The starting design was a nanobody set against a SHOCT domain-containing protein from Actinomycetota, reaching across a helix, neighbouring strands and loops. Every structure and every change in binding described here was computed, not measured. Residues are numbered sequentially along each chain, not by an antibody scheme.

Target: MGLFNKNPEASNDRREEWSRKKHDKAREKLLKKGVDLDGCLLLDDSIDDGSYEYLLIFQDRVEYISMTVIGRLGKGVEIIPISQISSVSTKKKLGVFEIVQITSSGRVIEFKSDPYNAPKLKSKILELKNATTTETSDSHLPDPSEQLVKLSDLHKAGIITDEEFSAKKAELLKRI

Starting nanobody: EVQLVESGGGLVQAGGSLRLSCVASGIDVGDHLMAWYRQPPGNERDWVATIWFSDTEYADSVKGRFTVSRDNAKNTLYLQMNSLEPEDTATYYCWDDLNKIWGQGTLVTVSS

Along the target's helix, the binder's D31 formed a salt bridge with R14, F53 lay against R14 and R15, and L33 rested on W18. The binder's W52 spanned the target's R15, W18 and the D114–Y116 loop. In CDR3, L98 and N99 met the helix's lysines, while W95 and K100 reached the strands around D45, I47 and Y52. The binder's W47, T50, D55 and E57 covered the target's L94–F97 loop.

The first mutant was F53W+D97I. In CDR2, F53 had leaned on the target's R14 and R15, while D97 in CDR3 sat near the like-charged D45. For this variant, predicted affinity declined sharply from that of the starting design, the current lead. No reliable pose emerged. Removing a charge repulsion ought to help, so the bulky tryptophan may have crowded the helix, but the two mutations could not be judged separately.

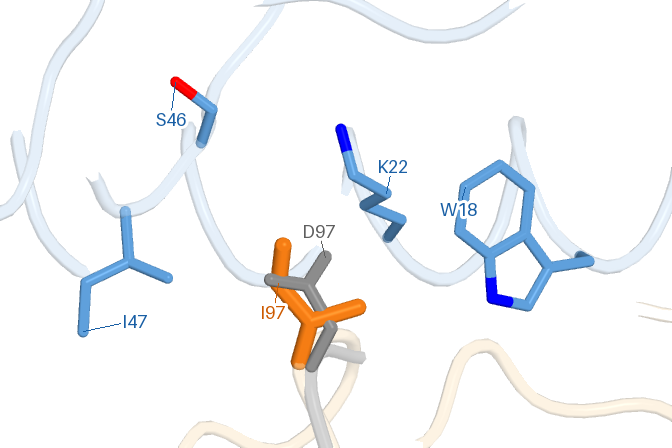
D97I laid onto the earlier pose near the target's W18, K22, S46 and I47, with the old side chain gray, the new one orange and target residues blue. Only one of the repeated predictions is pictured each time, with dashes for its possible hydrogen bonds; the discussion ignores those that don't recur across predictions.

D31T+T56L changed the CDR1 aspartate that paired with the target's R14 and a CDR2 threonine that only grazed L94 and V96. Once both were in the sequence, expected affinity was lower, and the model could not place the binder with confidence. Threonine carries no charge, so losing the salt bridge was a plausible cause, though T56L may have contributed.

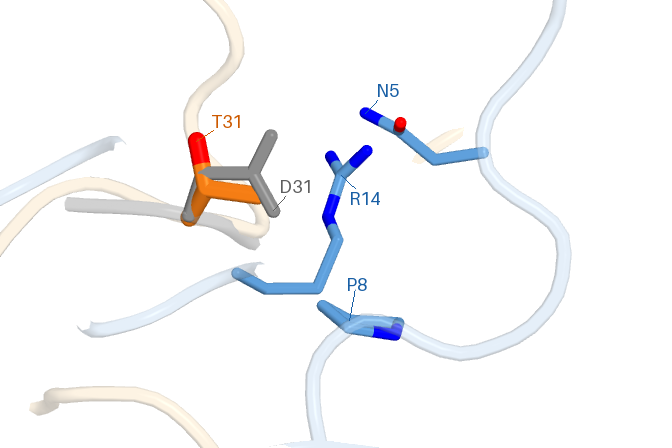
D31T with the target's N5, P8 and R14.

In L33R+D97S, the CDR1 leucine on the target's W18 became arginine, and the aspartate near D45 became serine. This mutant was predicted to bind far more loosely than the current lead, and it had no dependable pose. A long, charged side chain may have fitted poorly where leucine had covered an aromatic ring, although the serine's effect was unknown.

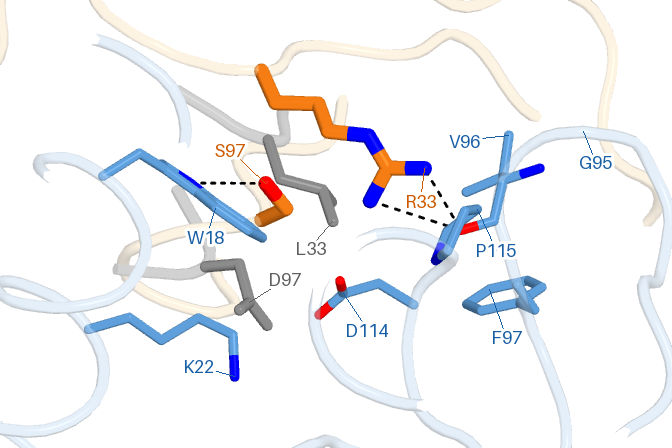
L33R+D97S among the target's W18, K22, G95–F97, D114 and P115.

L33M changed only that leucine on the target's W18. Computed affinity improved, and this mutant became the current lead. M33 still lay on W18, and its flexible, unbranched side chain perhaps followed the ring more comfortably. Elsewhere, the binder's T50 lost touch with F97, and D97 was no longer close to the target's D45, so relief of that repulsion may also have helped.

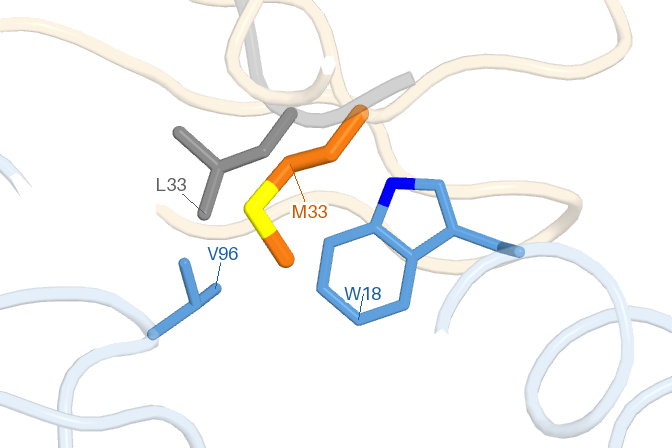
L33M beside the target's W18 and V96.

F53L+D55R was built on that lead, in which F53 contacted the target's R14 and R15, and D55 formed salt bridges with K6 and R15. With these mutations in place, predicted affinity was lower. L53 kept only R15, and the binder's W52 lost Y116. R55 gained a hydrogen bond to the backbone of G95 but brought positive charge close to R15. Trading attraction for repulsion, together with thinner packing on the helix, probably outweighed the new bond.

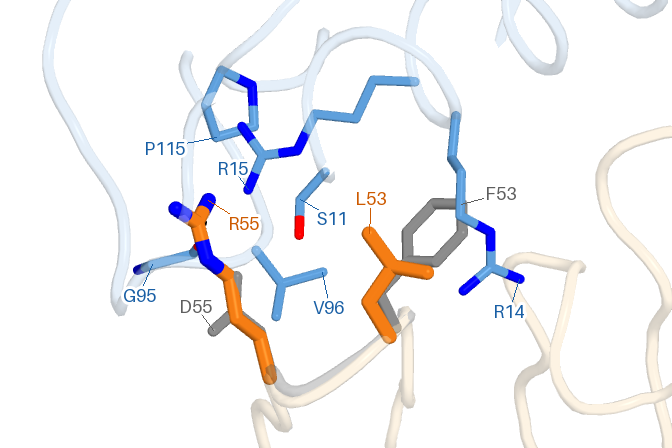
F53L+D55R near the target's S11, R14, R15, G95, V96 and P115, with the old binder laid onto the new pose.

S54E lengthened a CDR2 serine that touched the target's K6. The mutant was predicted to be about indistinguishable from the current lead and was not carried forward. E54 made a hydrogen bond to S11 and a salt bridge with R15. Such bonds must repay the cost of displacing water and restraining flexible side chains, which may be why they brought no clear gain.

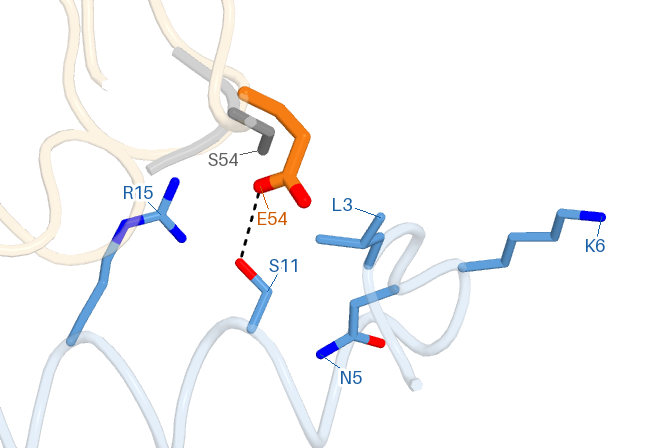
S54E with the target's L3, N5, K6, S11 and R15.

E57H replaced a CDR2 glutamate lying along the target's G95 and V96. For this variant, modelled affinity declined. H57 kept G95 but lost V96, suggesting that the shorter, stiffer side chain followed the loop less well.

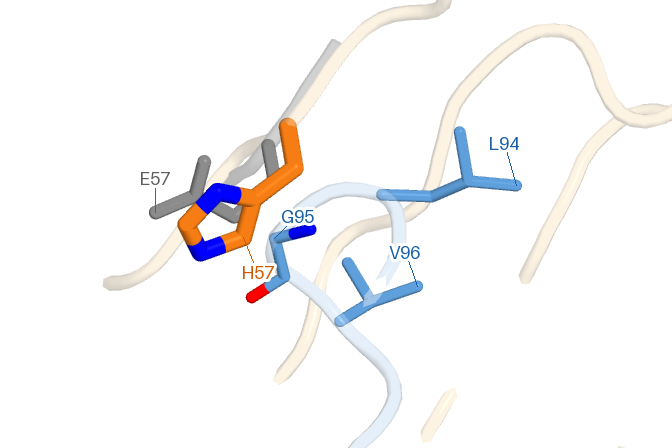
E57H against the target's L94, G95 and V96.

F53V, on its own, removed the aromatic ring from the target's R14 and R15. With valine there, expected affinity was lower. V53 touched S11 and R14 but no longer R15. A flat ring can lie along arginine side chains and interact favorably with their charge, and a small branched residue probably could not replace it.

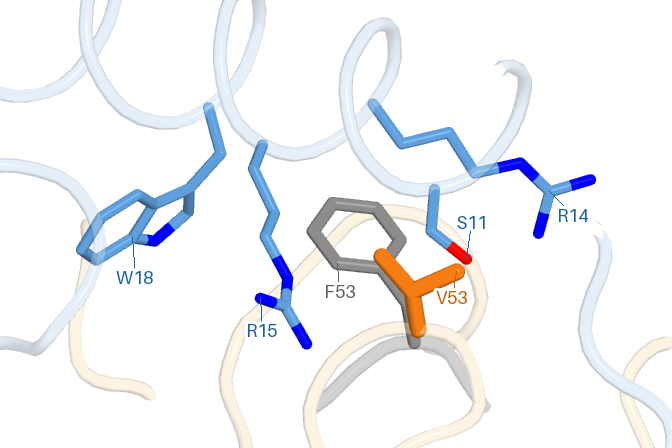
F53V beside the target's S11, R14, R15 and W18.

D31E+F53Y+L98Y enlarged three binder residues along the target's helix. D31 had paired with R14, F53 had covered R14 and R15, and L98 had nestled among W18, K21, K22 and K25. The mutant was predicted to be much looser than the current lead, and no trustworthy pose was found. The first two mutations look conservative, making crowding by Y98 a reasonable suspicion, but any of the three could have been responsible.

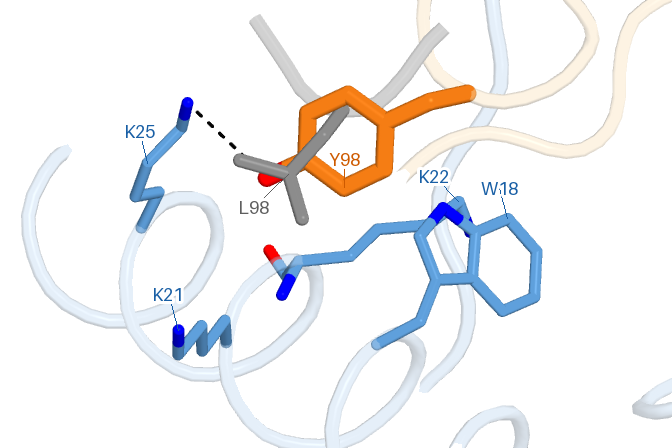
L98Y among the target's W18, K21, K22 and K25.

H32Y+D97V changed two residues at the fringe of the contact. H32 in CDR1 only brushed the target's W18, and D97 made slight contact with W18 and K22. Predicted affinity improved greatly, and this mutant, which retained M33, became the current lead. The pose shifted, with Y32 settling on W18 and V97 on both W18 and V96, while the binder's E57 let go of V96.

The likely benefit was a fuller nonpolar enclosure of W18, with no aspartate to bury beside it, though neither mutation was tested alone. Isoleucine and serine at position 97 had appeared in poorly performing mutants, but with different partners, so those results had said little about the position itself.

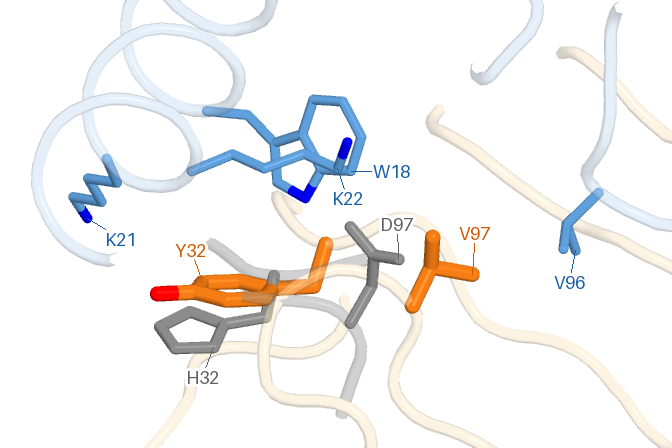
H32Y+D97V around the target's W18, K21, K22 and V96.

M34L+T50R+W52F came next. M34 in CDR1 had no lasting contact with the target. In CDR2, T50 rested on V96, and W52 lay against R15, W18 and Y116. Once all three were in the sequence, computed affinity was higher, and this mutant became the current lead.

L34 still made no consistent contact. R50 formed a hydrogen bond to the backbone of the target's G95 and lay along V96 and P115, while F52 kept the tryptophan's partners with a smaller ring. The binder's M33 gained D114, and D55 lost its salt bridge with R15. Arginine's reach and the compact ring may have allowed a closer fit to the loops, but the gain belonged to the set as a whole.

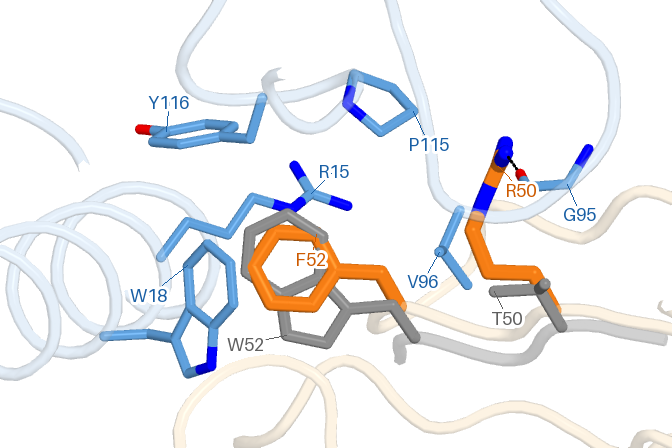
T50R+W52F with the target's R15, W18, G95, V96, P115 and Y116.

G30Q+F52I altered a CDR1 glycine that skimmed the target's R14 and the new phenylalanine among R15, W18 and Y116. The mutant was predicted to bind far more loosely than the current lead and had no convincing pose. Either replacing a flexible glycine or losing the ring could have disturbed the fit.

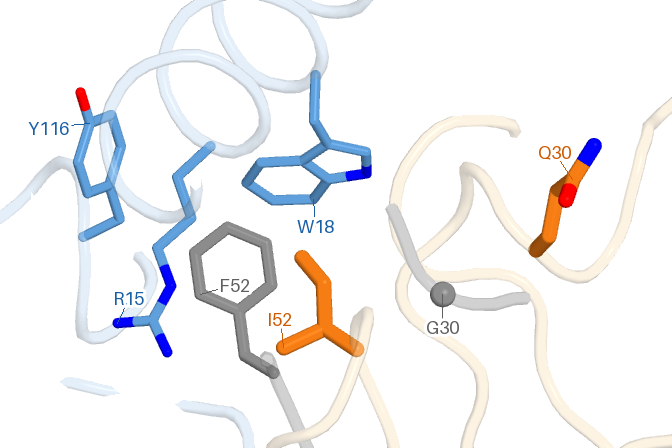
G30Q+F52I near the target's R15, W18 and Y116.

F52I was then tried alone, removing the same ring from R15, W18 and Y116. Predicted affinity declined steeply, again without a reliable pose, so this mutation was enough to cause a large loss without G30Q. Tryptophan and phenylalanine had both been accommodated here. The site therefore seemed to need a flat aromatic face, which isoleucine lacks despite being hydrophobic.

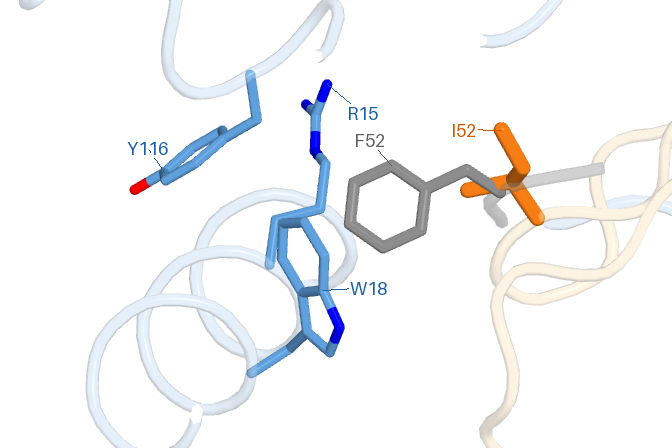
F52I with the target's R15, W18 and Y116.

D55E+L98W extended an aspartate that by now had no persistent target contact and enlarged the leucine against the target's W18, K21 and K22. With both present, expected affinity was much lower, and the binder's placement was uncertain. As with the mutant carrying L98Y, a large ring may not have fitted against the helix, although neither ring was tested by itself.

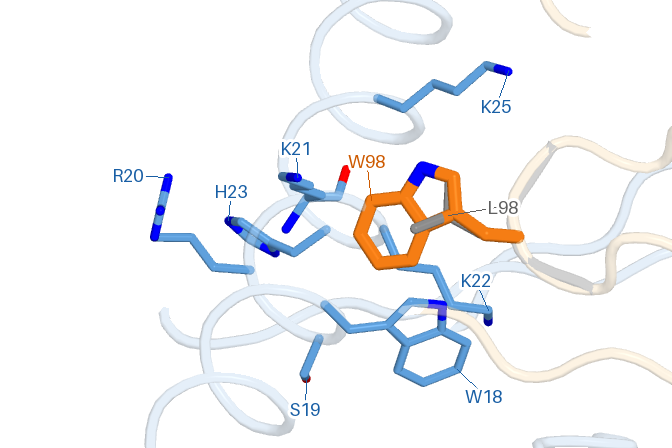
L98W laid onto the earlier pose, beside the target's W18–H23 and K25.

K100L replaced the CDR3 lysine that formed a salt bridge with the target's D45 and ran along S46, I47 and Y52. This mutant was predicted to be far looser than the current lead, and no confident arrangement emerged. Lysine offers a long nonpolar stem and a charged tip. Leucine has neither the reach nor the charge, and probably left D45 without a partner.

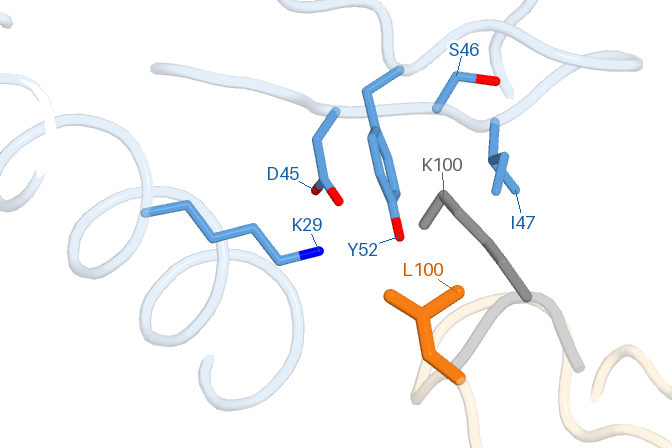
K100L near the target's K29, D45, S46, I47 and Y52.

F52L+S54G changed the ring among the target's R15, W18 and Y116, along with a serine in glancing contact with R15. For this variant, modelled affinity fell sharply, with no dependable pose. The result agreed with a need for an aromatic residue at position 52, though glycine might also have loosened CDR2.

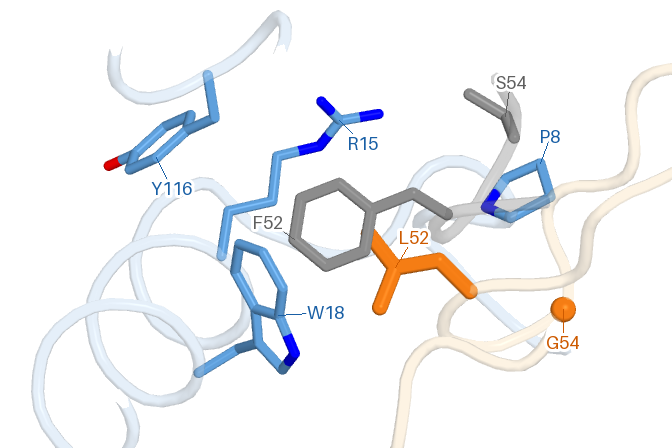
F52L+S54G with the target's P8, R15, W18 and Y116.

The best design overall carried H32Y+L33M+M34L+T50R+W52F+D97V. It had a confidently modelled interface and was predicted to bind far better than the starting nanobody.

Final nanobody: EVQLVESGGGLVQAGGSLRLSCVASGIDVGDYMLAWYRQPPGNERDWVARIFFSDTEYADSVKGRFTVSRDNAKNTLYLQMNSLEPEDTATYYCWDVLNKIWGQGTLVTVSS

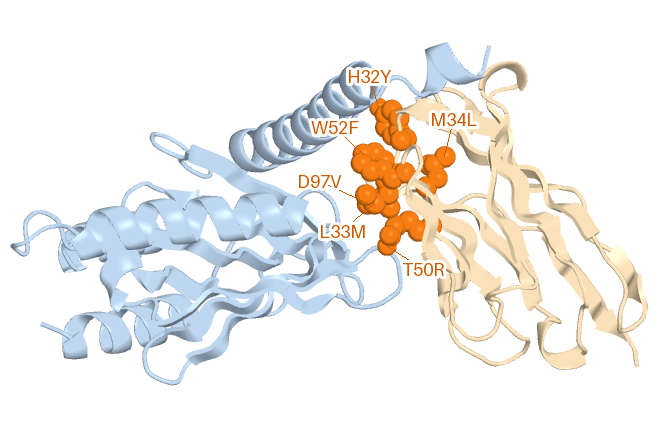
The final complex, with the target pale blue, the binder pale orange and the side chains that differ from the start shown as orange spheres.

Taken together, the predictions favored a binder that enclosed the target's W18 with aromatic and nonpolar side chains, here Y32, M33, F52, V97 and L98. Position 52 needed an aromatic ring among R15, W18 and Y116, and phenylalanine at 53 suited R14 and R15. Around this core, the favored design kept an acid at 31 for R14, an asparagine at 99 for K25, and a lysine at 100 for D45 and the adjoining strand. Its R50 reached the backbone of G95, while W47 covered L94 and G95, and W95 rested on I47.

The clearest changes to avoid, each predicted to weaken binding on its own, were isoleucine at 52, leucine at 100, valine at 53 and histidine at 57. Large rings at 98, arginine at 33 or 55, and loss of the acid at 31 were also suspect, but only from combined mutations. An added salt bridge from position 54 brought no clear predicted benefit, whereas the largest gain came with closer packing around W18.